# Reading a Minibinder Interface One Mutation at a Time

The target is a putative phosphatase from Corynebacterium, possibly one domain of it: MPLLLLDVDGTLIDSAPGIHQCLRRTLDHFAVPQPNDDWFRAALGPGIDKTLASVGLGADAVEYYREQYRAGGMAQSTVFPGIRELLDHWRAADYTLCTATNKARAAAEGILELHQLNQHFTIIGAADGNRTTKDAIIGNVLEQIGDVDDIVLVGDRSHDTIGAKAHGIDTVLVSWGYGNPTEWADATHVAHSVEELKGIIRDRWA

The binder is a 79-residue minibinder, and this is its starting sequence: MTLREQFEEIKAKFIGGEPFENADQETTVKLQGAARIAFNAGNPDADELLKRDKEAFKRRFIEFAEENFDEIEALVRAQ

Co-folded model of the target and the binder:
């Protein structure tokens, strides 16, 4: 059974507008001066708790952010072009699909349901309680899924590659997401389009 | 740019809303983070003050960071 582990933000869904709006509101609410655009770009992917900790904010700010995200920020997102068709194709090829996202579980389930992508996934791997690193999230999915023939993780940032490497899993990083070229060095492949990603996976499991 | 100079830009942003012109954002974020953690640890009423009067919170935060700058600088350099 071939297994695809899929990141969400920056891979399947362009969620940056909603995330950035909620971050700006949170920083303003907690009296933190707004960092520059580079900080906001770097904030996409690692998880909100780590992002807010970098400016000295803790659990109350995380909860405030999540309230803002539920109230409207989640809806400020779109599925990347070609992703819906790709997920249909992979399901028709009998690949098992699971997510591995640093989003909190409620947000991951919500955004996938909002965009009608949730039915594709056997397991929605997300951040829960003290399981907040990509490594730990992947491990939890693997415990649930059981025996598989091969695994590939598809993501957009270096934390995806780092998390996958901890489990000996090859990665494809997509260039349409939020990572920069310096992050791609340790990925097994880099895909510059949905068609290229589709071909990489087909060639591996043909 | 020194950590003191970067702190002066943070103060200007809080007080006057002026743009960060020459700030190293990575270092500025570390400085902001270290200062905020130290402030919250030393000021248990900080959350209540922030909710009640954000401008008073900002003034106390800046005052604390100025008074304790050497300790905050040491924390940033230890990262």
């Amino acid at each position: 059974m071939p297994l695809l582990l899929l990141d969400v933000d920056g891979t399947l869904i362009d969620s940056a507008p909603g995330i950035h709006q909620c971050l700006r509101r949170t920083l303003d609410h907690f009296a933190v001066p707004q960092p520059n655009d580079d900080w906001f770009r770097a904030a996409l992917g690692p998880g909100i708790d780590k992002t807010l900790a970098s400016v000295g904010l803790g659990a109350d700010a995380v909860e405030y952010y999540r309230e803002q995200y539920r109230a409207g920020g989640m809806a400020q997102s779109t599925v990347f072009p070609g992703i819906r068709e790709l997920l249909d194709h992979w399901r028709a090829a009998d690949y098992t699909l699971c997510t591995a996202t640093n989003k909190a579980r409620a947000a991951a389930e919500g955004i996938l349901e909002l965009h009608q992508l949730n039915q594709h996934f056997t397991i929605i791997g997300a951040a829960d309680g003290n399981r907040t690193t990509k490594d730990a999230i992947i491990g939890n999915v693997l415990e649930q899924i059981g025996d598989v023939d091969d695994i590939v993780l598809v993501g957009d940032r270096s934390h995806d590659t780092i998390g996958a490497k901890a489990h000996g899993i090859d990665t494809v990083l997509v260039s349409w997401g939020y990572g920069n070229p310096t992050e791609w060095a340790d990925a097994t492949h880099v895909a510059h389009s949905v068609e290229e990603l589709k071909g990489i996976i087909r060639d591996r499991w043909a | 740019m020194t950590l003191r100079e970067q702190f002066e830009e943070i103060k200007a942003k809080f007080i006057g809303g002026e743009p960060f012109e020459n700030a190293d954002q990575e270092t500025t974020v570390k400085l902001q983070g270290a200062a905020r953690i130290a402030f919250n640890a030393g000021n248990p009423d900080a959350d209540e003050l922030l909710k009640r009067d954000k401008e008073a919170f900002k003034r106390r935060f800046i005052e604390f960071a100025e008074e304790n700058f050497d300790e905050i600088e040491a924390l940033v350099r230890a990262q």

Both the structures and the binding outcomes here are computer estimates based on predicted interfaces; nothing has been measured in a laboratory.

The site on the target is a helix end running into a loop, D28 to N36, flanked by W39 and by a second stretch from A53 to D60. Much of it is oily: F30, A31, V32, P33, P35, W39 and V55. Between those side chains, the backbone offers polar groups that a binder can hydrogen-bond.

The starting binder meets this surface with helices. On helix 1, K13 and F14 lie against target P33. On helix 2, Q25 hydrogen-bonds the backbone of N36, V29 touches W39 and S54, Q32 rests on V32, and R36 hydrogen-bonds the backbone of F30 while covering G56, which I37 also touches. On helix 3, L50 meets F30, and D47 sits near D60, a residue of the same charge. On helix 4, K54 pairs with D28, while F57 and K58 lean on A31.

Each variant below is compared with the reference, the best design so far. Try answering each question before reading on.

## Q25R

Is the Q25R variant worth synthesizing if the goal is tighter binding? No, it is predicted to bind far worse, and the reference stays as it was. In the reference, binder Q25 lies on target N36 and hydrogen-bonds its backbone. With arginine there, the model finds no placement it trusts, so the new contacts can't be read. A likely reason is that a longer, charged side chain fits poorly where a compact, neutral one was making a polar contact.

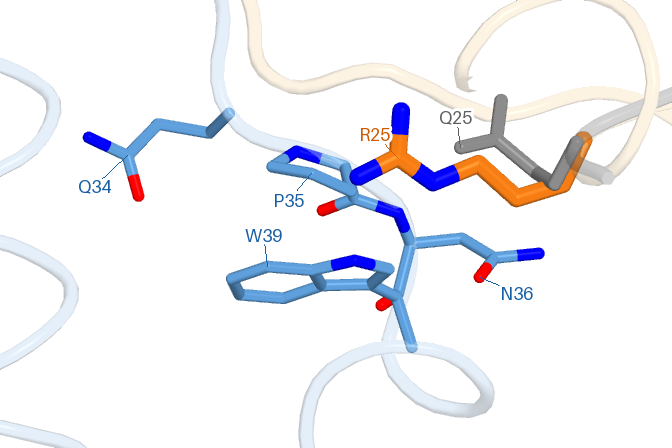
Q25R laid onto the earlier design's pose, with the old side chain gray, the new one orange, and target residues Q34, P35, N36 and W39 blue. The close-ups each come from a single predicted structure, whose polar contacts are dashed; the text goes by what most predictions agree on, which may be fewer bonds.

## R36M

Is R36M a neutral change as far as binding goes? No, it is predicted to be strongly detrimental, so R36 stays. This helix 2 arginine hydrogen-bonds the backbone of target F30 and covers G56. Methionine is also long and flexible, but it has no charge and can't make that hydrogen bond. Losing it is the probable cost, though the variant's own pose is too uncertain to show what replaces it.

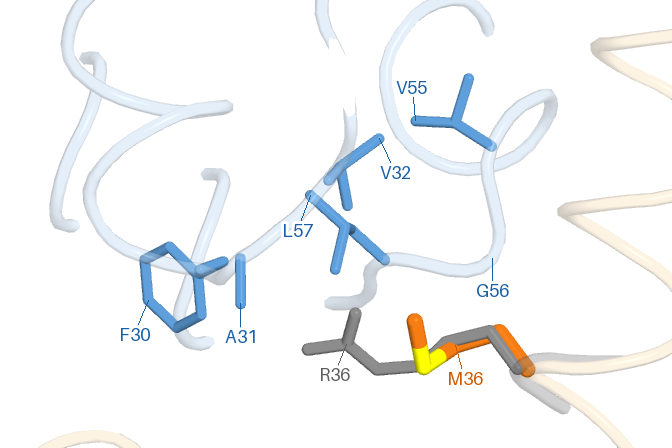
R36M laid onto the earlier design's pose, beside target residues F30, A31, V32, V55, G56 and L57.

## R36V/K58M

Assume R36V and K58M were introduced together. Is binding to the target predicted to drop? Yes, and by a wide margin; neither mutation is kept. R36 is the arginine just described, and K58, on helix 4, rests against target A31. The variant has no reliable pose. Valine can't replace arginine's hydrogen bond, which may explain much of the loss, but the pair doesn't show how much K58M adds.

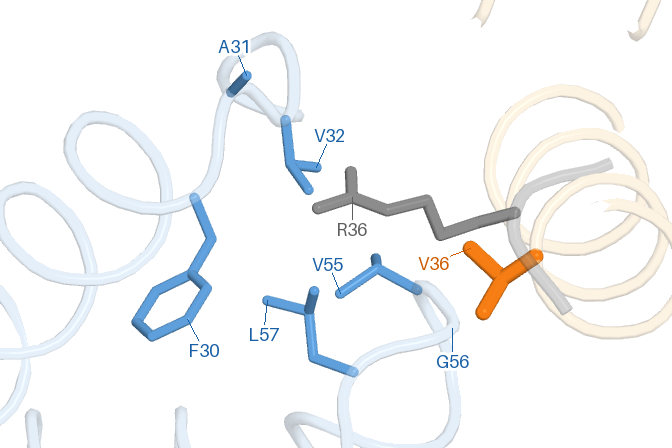
R36V laid onto the earlier design's pose, beside target residues F30, A31, V32, V55, G56 and L57.

## Q32F/D47S

Is binding better after Q32F/D47S, or not? Better, according to the prediction, and both mutations carry forward into a new reference. On helix 2, Q32 touched only target V32; F32 reaches both V32 and P33. On helix 3, D47 sat near the like-charged D60, and S47 makes only marginal contact there. Elsewhere, binder P19 now meets Q34, and F20 meets P33 and pairs backbone to backbone with Q34, while K58 loses A31. An oily ring on an oily patch and the removal of a charge clash both make sense as causes, but the two arrived together and can't be ranked.

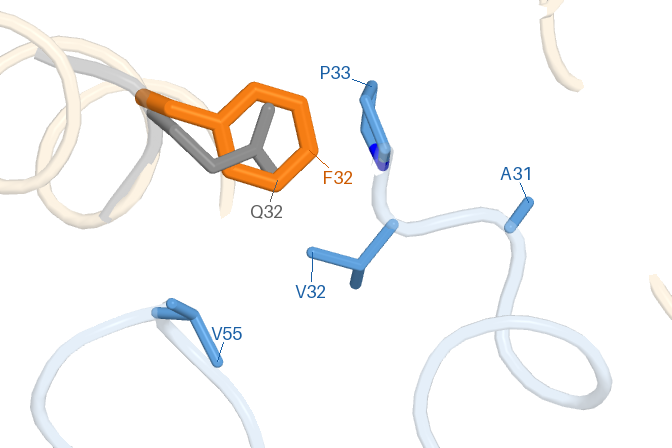
Q32F beside target residues A31, V32, P33 and V55.

## F57W

What happens to binding if we go with F57W? It is predicted to get much weaker, so F57 stays. This helix 4 residue rests on target A31, and tryptophan still does. The visible change is on helix 2, where binder V29 trades target W39 for V55. Tryptophan's extra bulk may disturb the fit, but the contacts alone don't account for so large a loss.

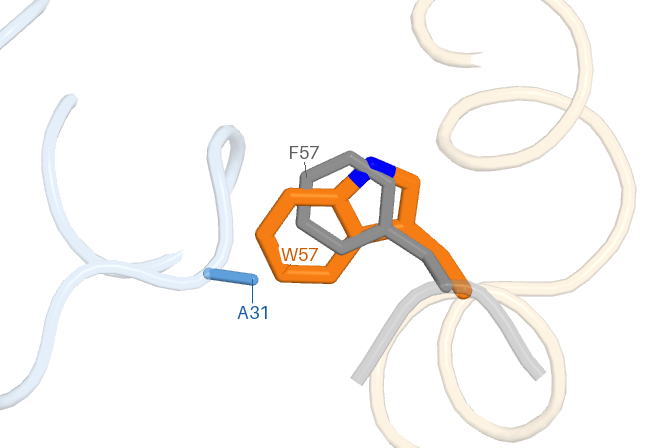
F57W beside target residue A31.

## F32Y/R36K

Is the F32Y/R36K variant worth synthesizing for tighter binding? No, it is predicted to bind far worse, and the reference is unchanged. F32 covers target V32 and P33, while R36 now hydrogen-bonds the backbone of both F30 and A31 and still covers G56. The model can't place this variant dependably. Lysine keeps the positive charge of R36 but not arginine's broad, multi-pronged end group, a plausible weakness; F32Y came along with it, so the blame can't be assigned.

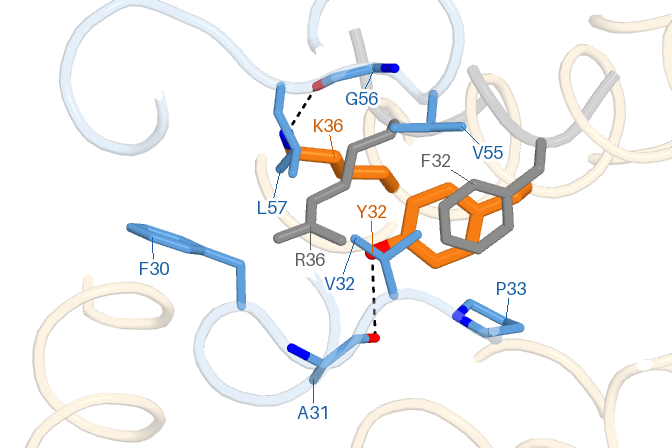
F32Y and R36K beside target residues F30, A31, V32, P33, V55, G56 and L57.

## V29I

Is V29I a neutral change as far as binding goes? Yes, it is predicted to be neutral, and V29 stays in the reference. Valine here, on helix 2, touches target W39. The slightly larger isoleucine touches W39 along with P35, S54 and V55. One oily side chain has replaced another, so the chemistry barely changes, and the added contacts bring no predicted gain.

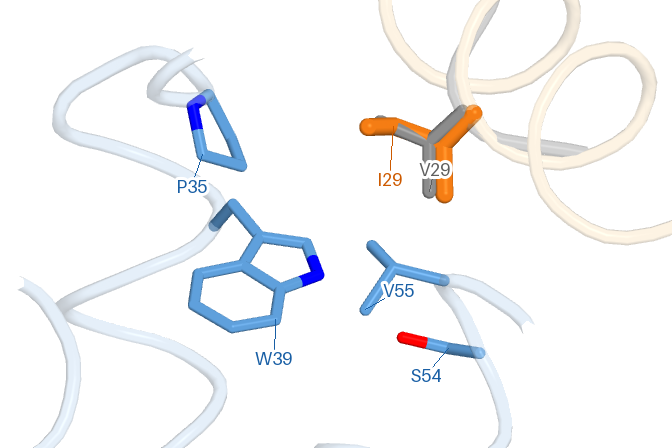
V29I beside target residues P35, W39, S54 and V55.

## I15L/F32N

Assume I15L and F32N were introduced. Is binding predicted to drop? Yes, steeply, so both are left out. I15 is on helix 1 and has no steady contact with the target before or after. F32 does: it covers target V32 and P33, while N32 only grazes them and V55. Binder K54 gains a salt bridge with D28, which evidently doesn't make up the difference. A small polar side chain probably suits this oily patch badly, though the pair alone can't prove that.

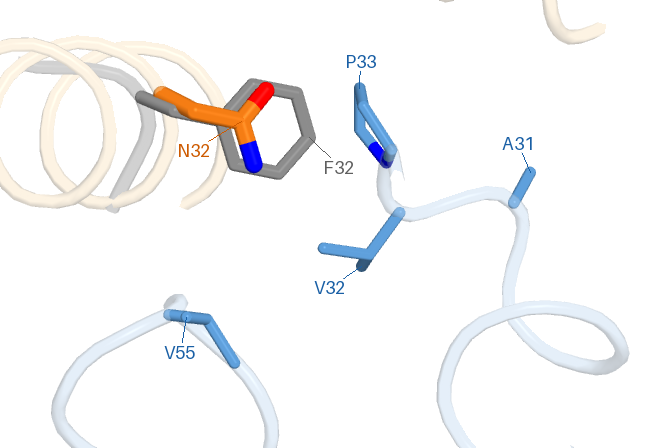
F32N beside target residues A31, V32, P33 and V55.

## F20L

Is binding better after F20L, or not? Not better; it is predicted to stay about the same, and F20 remains. This loop residue touches target P33, and its backbone pairs with the backbone of Q34. Leucine does both as well. The backbone pairing doesn't rely on the side chain, and leucine is still oily, which probably explains why so little changes.

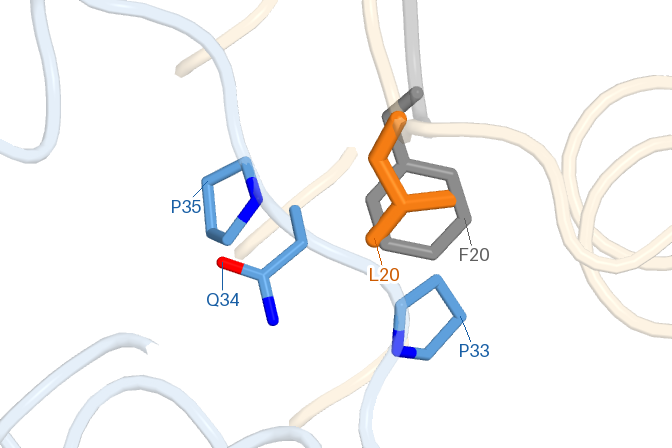
F20L beside target residues P33, Q34 and P35.

## R36Y

What happens to binding if we go with R36Y? It is predicted to weaken greatly, and R36 stays. The arginine hydrogen-bonds the backbone of target F30 and A31 and covers G56. Tyrosine could in principle hydrogen-bond too, but it is uncharged and its ring is rigid. That is a likely handicap here, although no trustworthy pose shows where it goes.

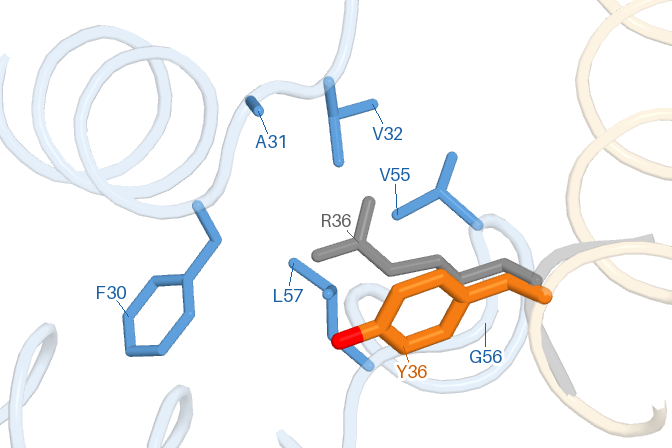
R36Y laid onto the earlier design's pose, beside target residues F30, A31, V32, V55, G56 and L57.

## Q25K/R36I

Is the Q25K/R36I variant worth synthesizing? No, the prediction is far weaker binding, and neither mutation is adopted. Q25 touches target P35 and N36 and hydrogen-bonds the backbone of N36; R36 holds the backbone of F30 and A31. The variant's pose is unreliable. Isoleucine can't form arginine's side-chain hydrogen bonds, a probable part of the loss, but Q25K's share remains unknown.

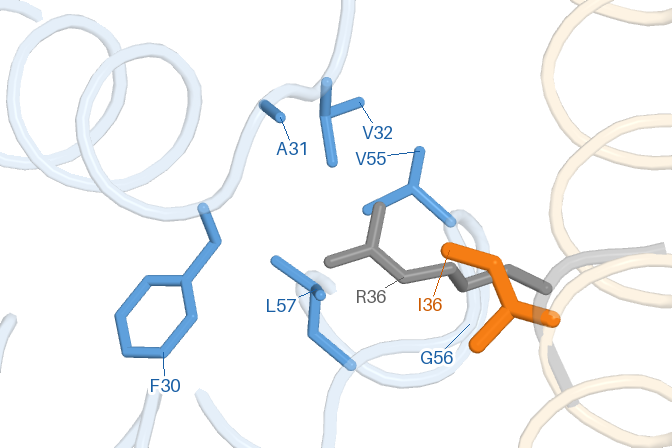
R36I laid onto the earlier design's pose, beside target residues F30, A31, V32, V55, G56 and L57.

## Q25E/F32Y

Is Q25E/F32Y a neutral change as far as binding goes? No, it is predicted to be detrimental, though less severely than many of the losses above, and the reference holds. E25 keeps the hydrogen bond to the backbone of target N36 but loses P35. Y32 keeps V32 and P33, adds V55, and hydrogen-bonds the backbone of A31. On contacts alone this looks like a fair exchange, so they don't explain the result, and the pair doesn't reveal which mutation hurts.

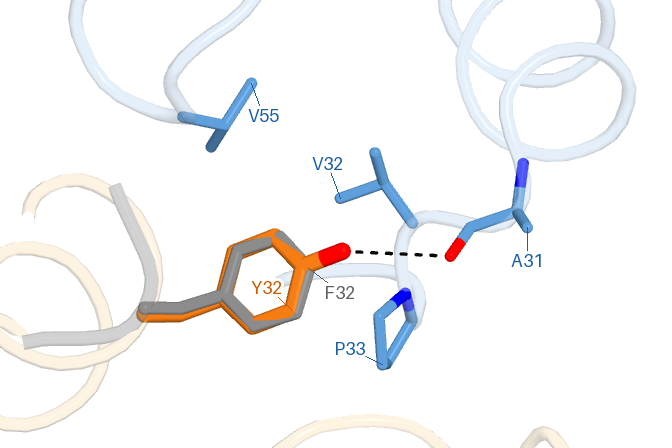
F32Y beside target residues A31, V32, P33 and V55.

## K54N

Assume K54N were introduced. Is binding predicted to drop? No, it is predicted to stay level, and K54 is retained. The lysine, on helix 4, hydrogen-bonds the backbone of target D28 and rests on A31. The shorter asparagine loses the hydrogen bond and only skims A31, while binder V29 picks up P35. The lysine's contacts therefore seem to add little to the prediction.

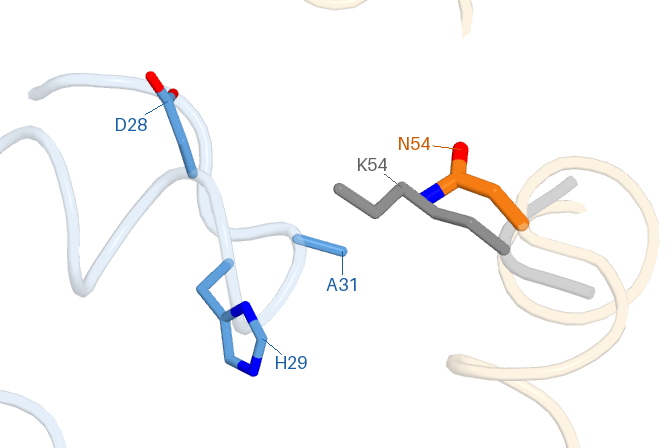
K54N beside target residues D28, H29 and A31.

## F20L/F32L

Is binding better after F20L/F32L, or not? Not better; the prediction is essentially unchanged, and both phenylalanines stay. L20 keeps target P33 and the backbone pairing with Q34, and adds P35. L32 keeps V32 and P33, and binder V29 gains P35. Leucine has no aromatic ring but is still oily, which suggests that oily character matters more than aromaticity at these two positions.

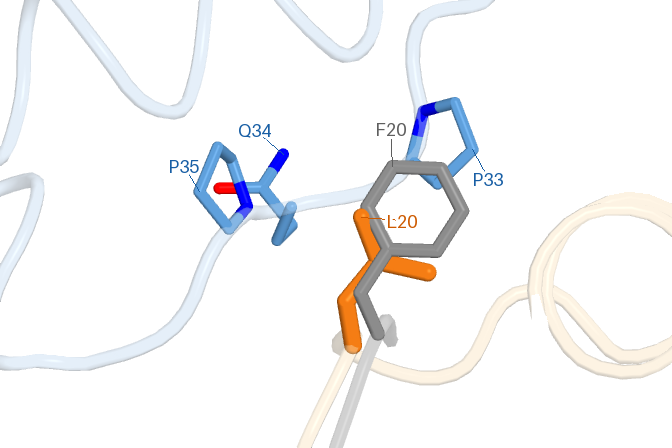
F20L beside target residues P33, Q34 and P35.

## F32N

What happens to binding if we go with F32N alone? It is predicted to become much weaker, so F32 stays. N32 barely reaches target V32 and P33. Binder V29 gains P35, but R36 loses its contact with G56. With no second mutation involved, the loss belongs to this position, and the likely reason is a small polar side chain facing an oily surface.

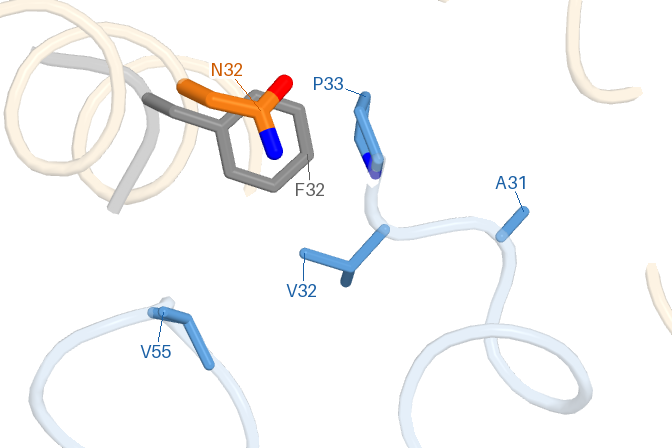
F32N beside target residues A31, V32, P33 and V55.

## F14V

Is the F14V variant worth synthesizing for tighter binding? Yes, likely: binding is predicted to improve, and V14 carries forward into a new reference. On helix 1, both phenylalanine and valine touch target P33. Around the smaller side chain, binder K13 also meets P33, V29 meets P35 and F32 meets V55, while Q25 loses P35. Perhaps the reduced bulk lets its neighbors settle closer.

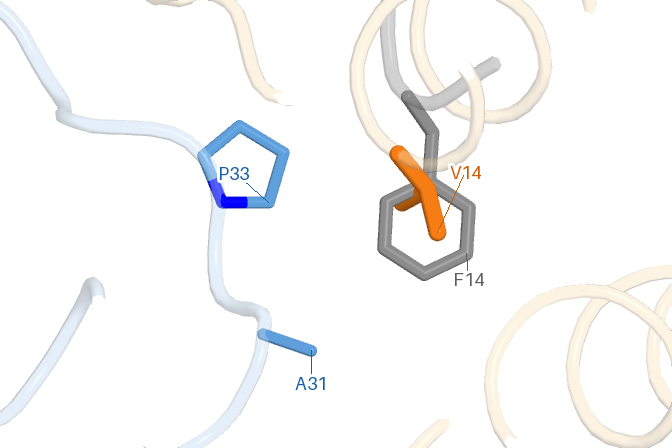
F14V beside target residues A31 and P33.

## N40G

Is N40G a neutral change as far as binding goes? Yes, it is predicted to be neutral, and N40 stays. Near the end of helix 2, the asparagine only brushes target G56, and glycine has no steady contact at all. With so little contact to lose, a flat result is unsurprising.

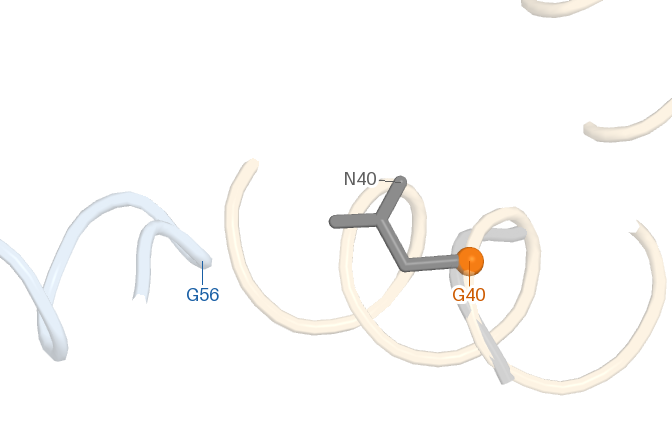
N40G beside target residue G56.

## I15M

Assume I15M were introduced. Is binding predicted to drop? No, it is predicted to stay level, and I15 remains. Neither side chain steadily touches the target, and both are oily, so the interface has little reason to respond.

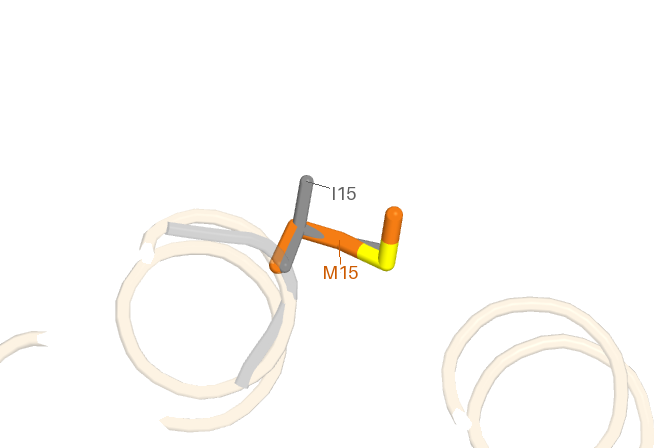
I15M, with no target residue close enough to be drawn.

## The design that comes out ahead

The best design overall is the starting binder with F14V, Q32F and D47S. It is predicted to bind far better than the start, with a confidently modelled interface: MTLREQFEEIKAKVIGGEPFENADQETTVKLFGAARIAFNAGNPDASELLKRDKEAFKRRFIEFAEENFDEIEALVRAQ

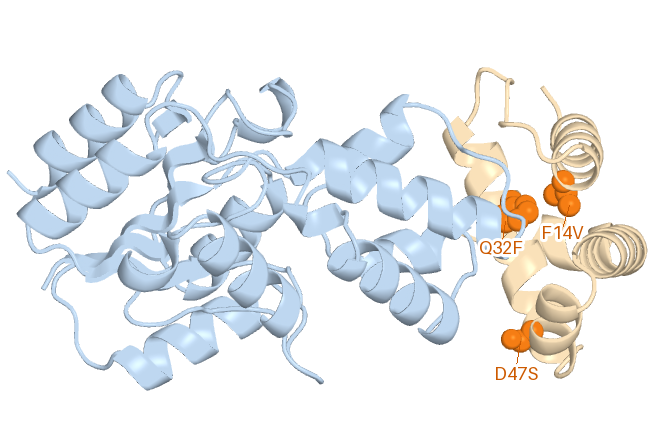
The whole final complex, target pale blue and binder pale orange, with the side chains that differ from the start as orange spheres.

## What this target wants from a binder

The predictions favor an oily side chain at binder position 32, facing target V32 and P33. Phenylalanine and leucine both serve, while asparagine costs a great deal. Tyrosine was tried only alongside other mutations, so its own effect is open.

They also favor arginine at position 36, reaching the backbone of target F30 and covering G56. Methionine and tyrosine each fail alone; valine, isoleucine and lysine fail in company, so those verdicts are less certain.

At position 25, keep the neutral glutamine that hydrogen-bonds the backbone of N36. Arginine is clearly disfavored, and lysine and glutamate appear only in losing pairs.

Against P33, valine at position 14 is preferred to phenylalanine. Against A31, phenylalanine at position 57 is preferred to tryptophan, so extra bulk is best avoided at both. Positions 20 and 29 tolerate a swap between oily residues, and K54 can become asparagine at no predicted cost. Removing the negative charge near target D60 is sensible, but its benefit was never separated from that of Q32F.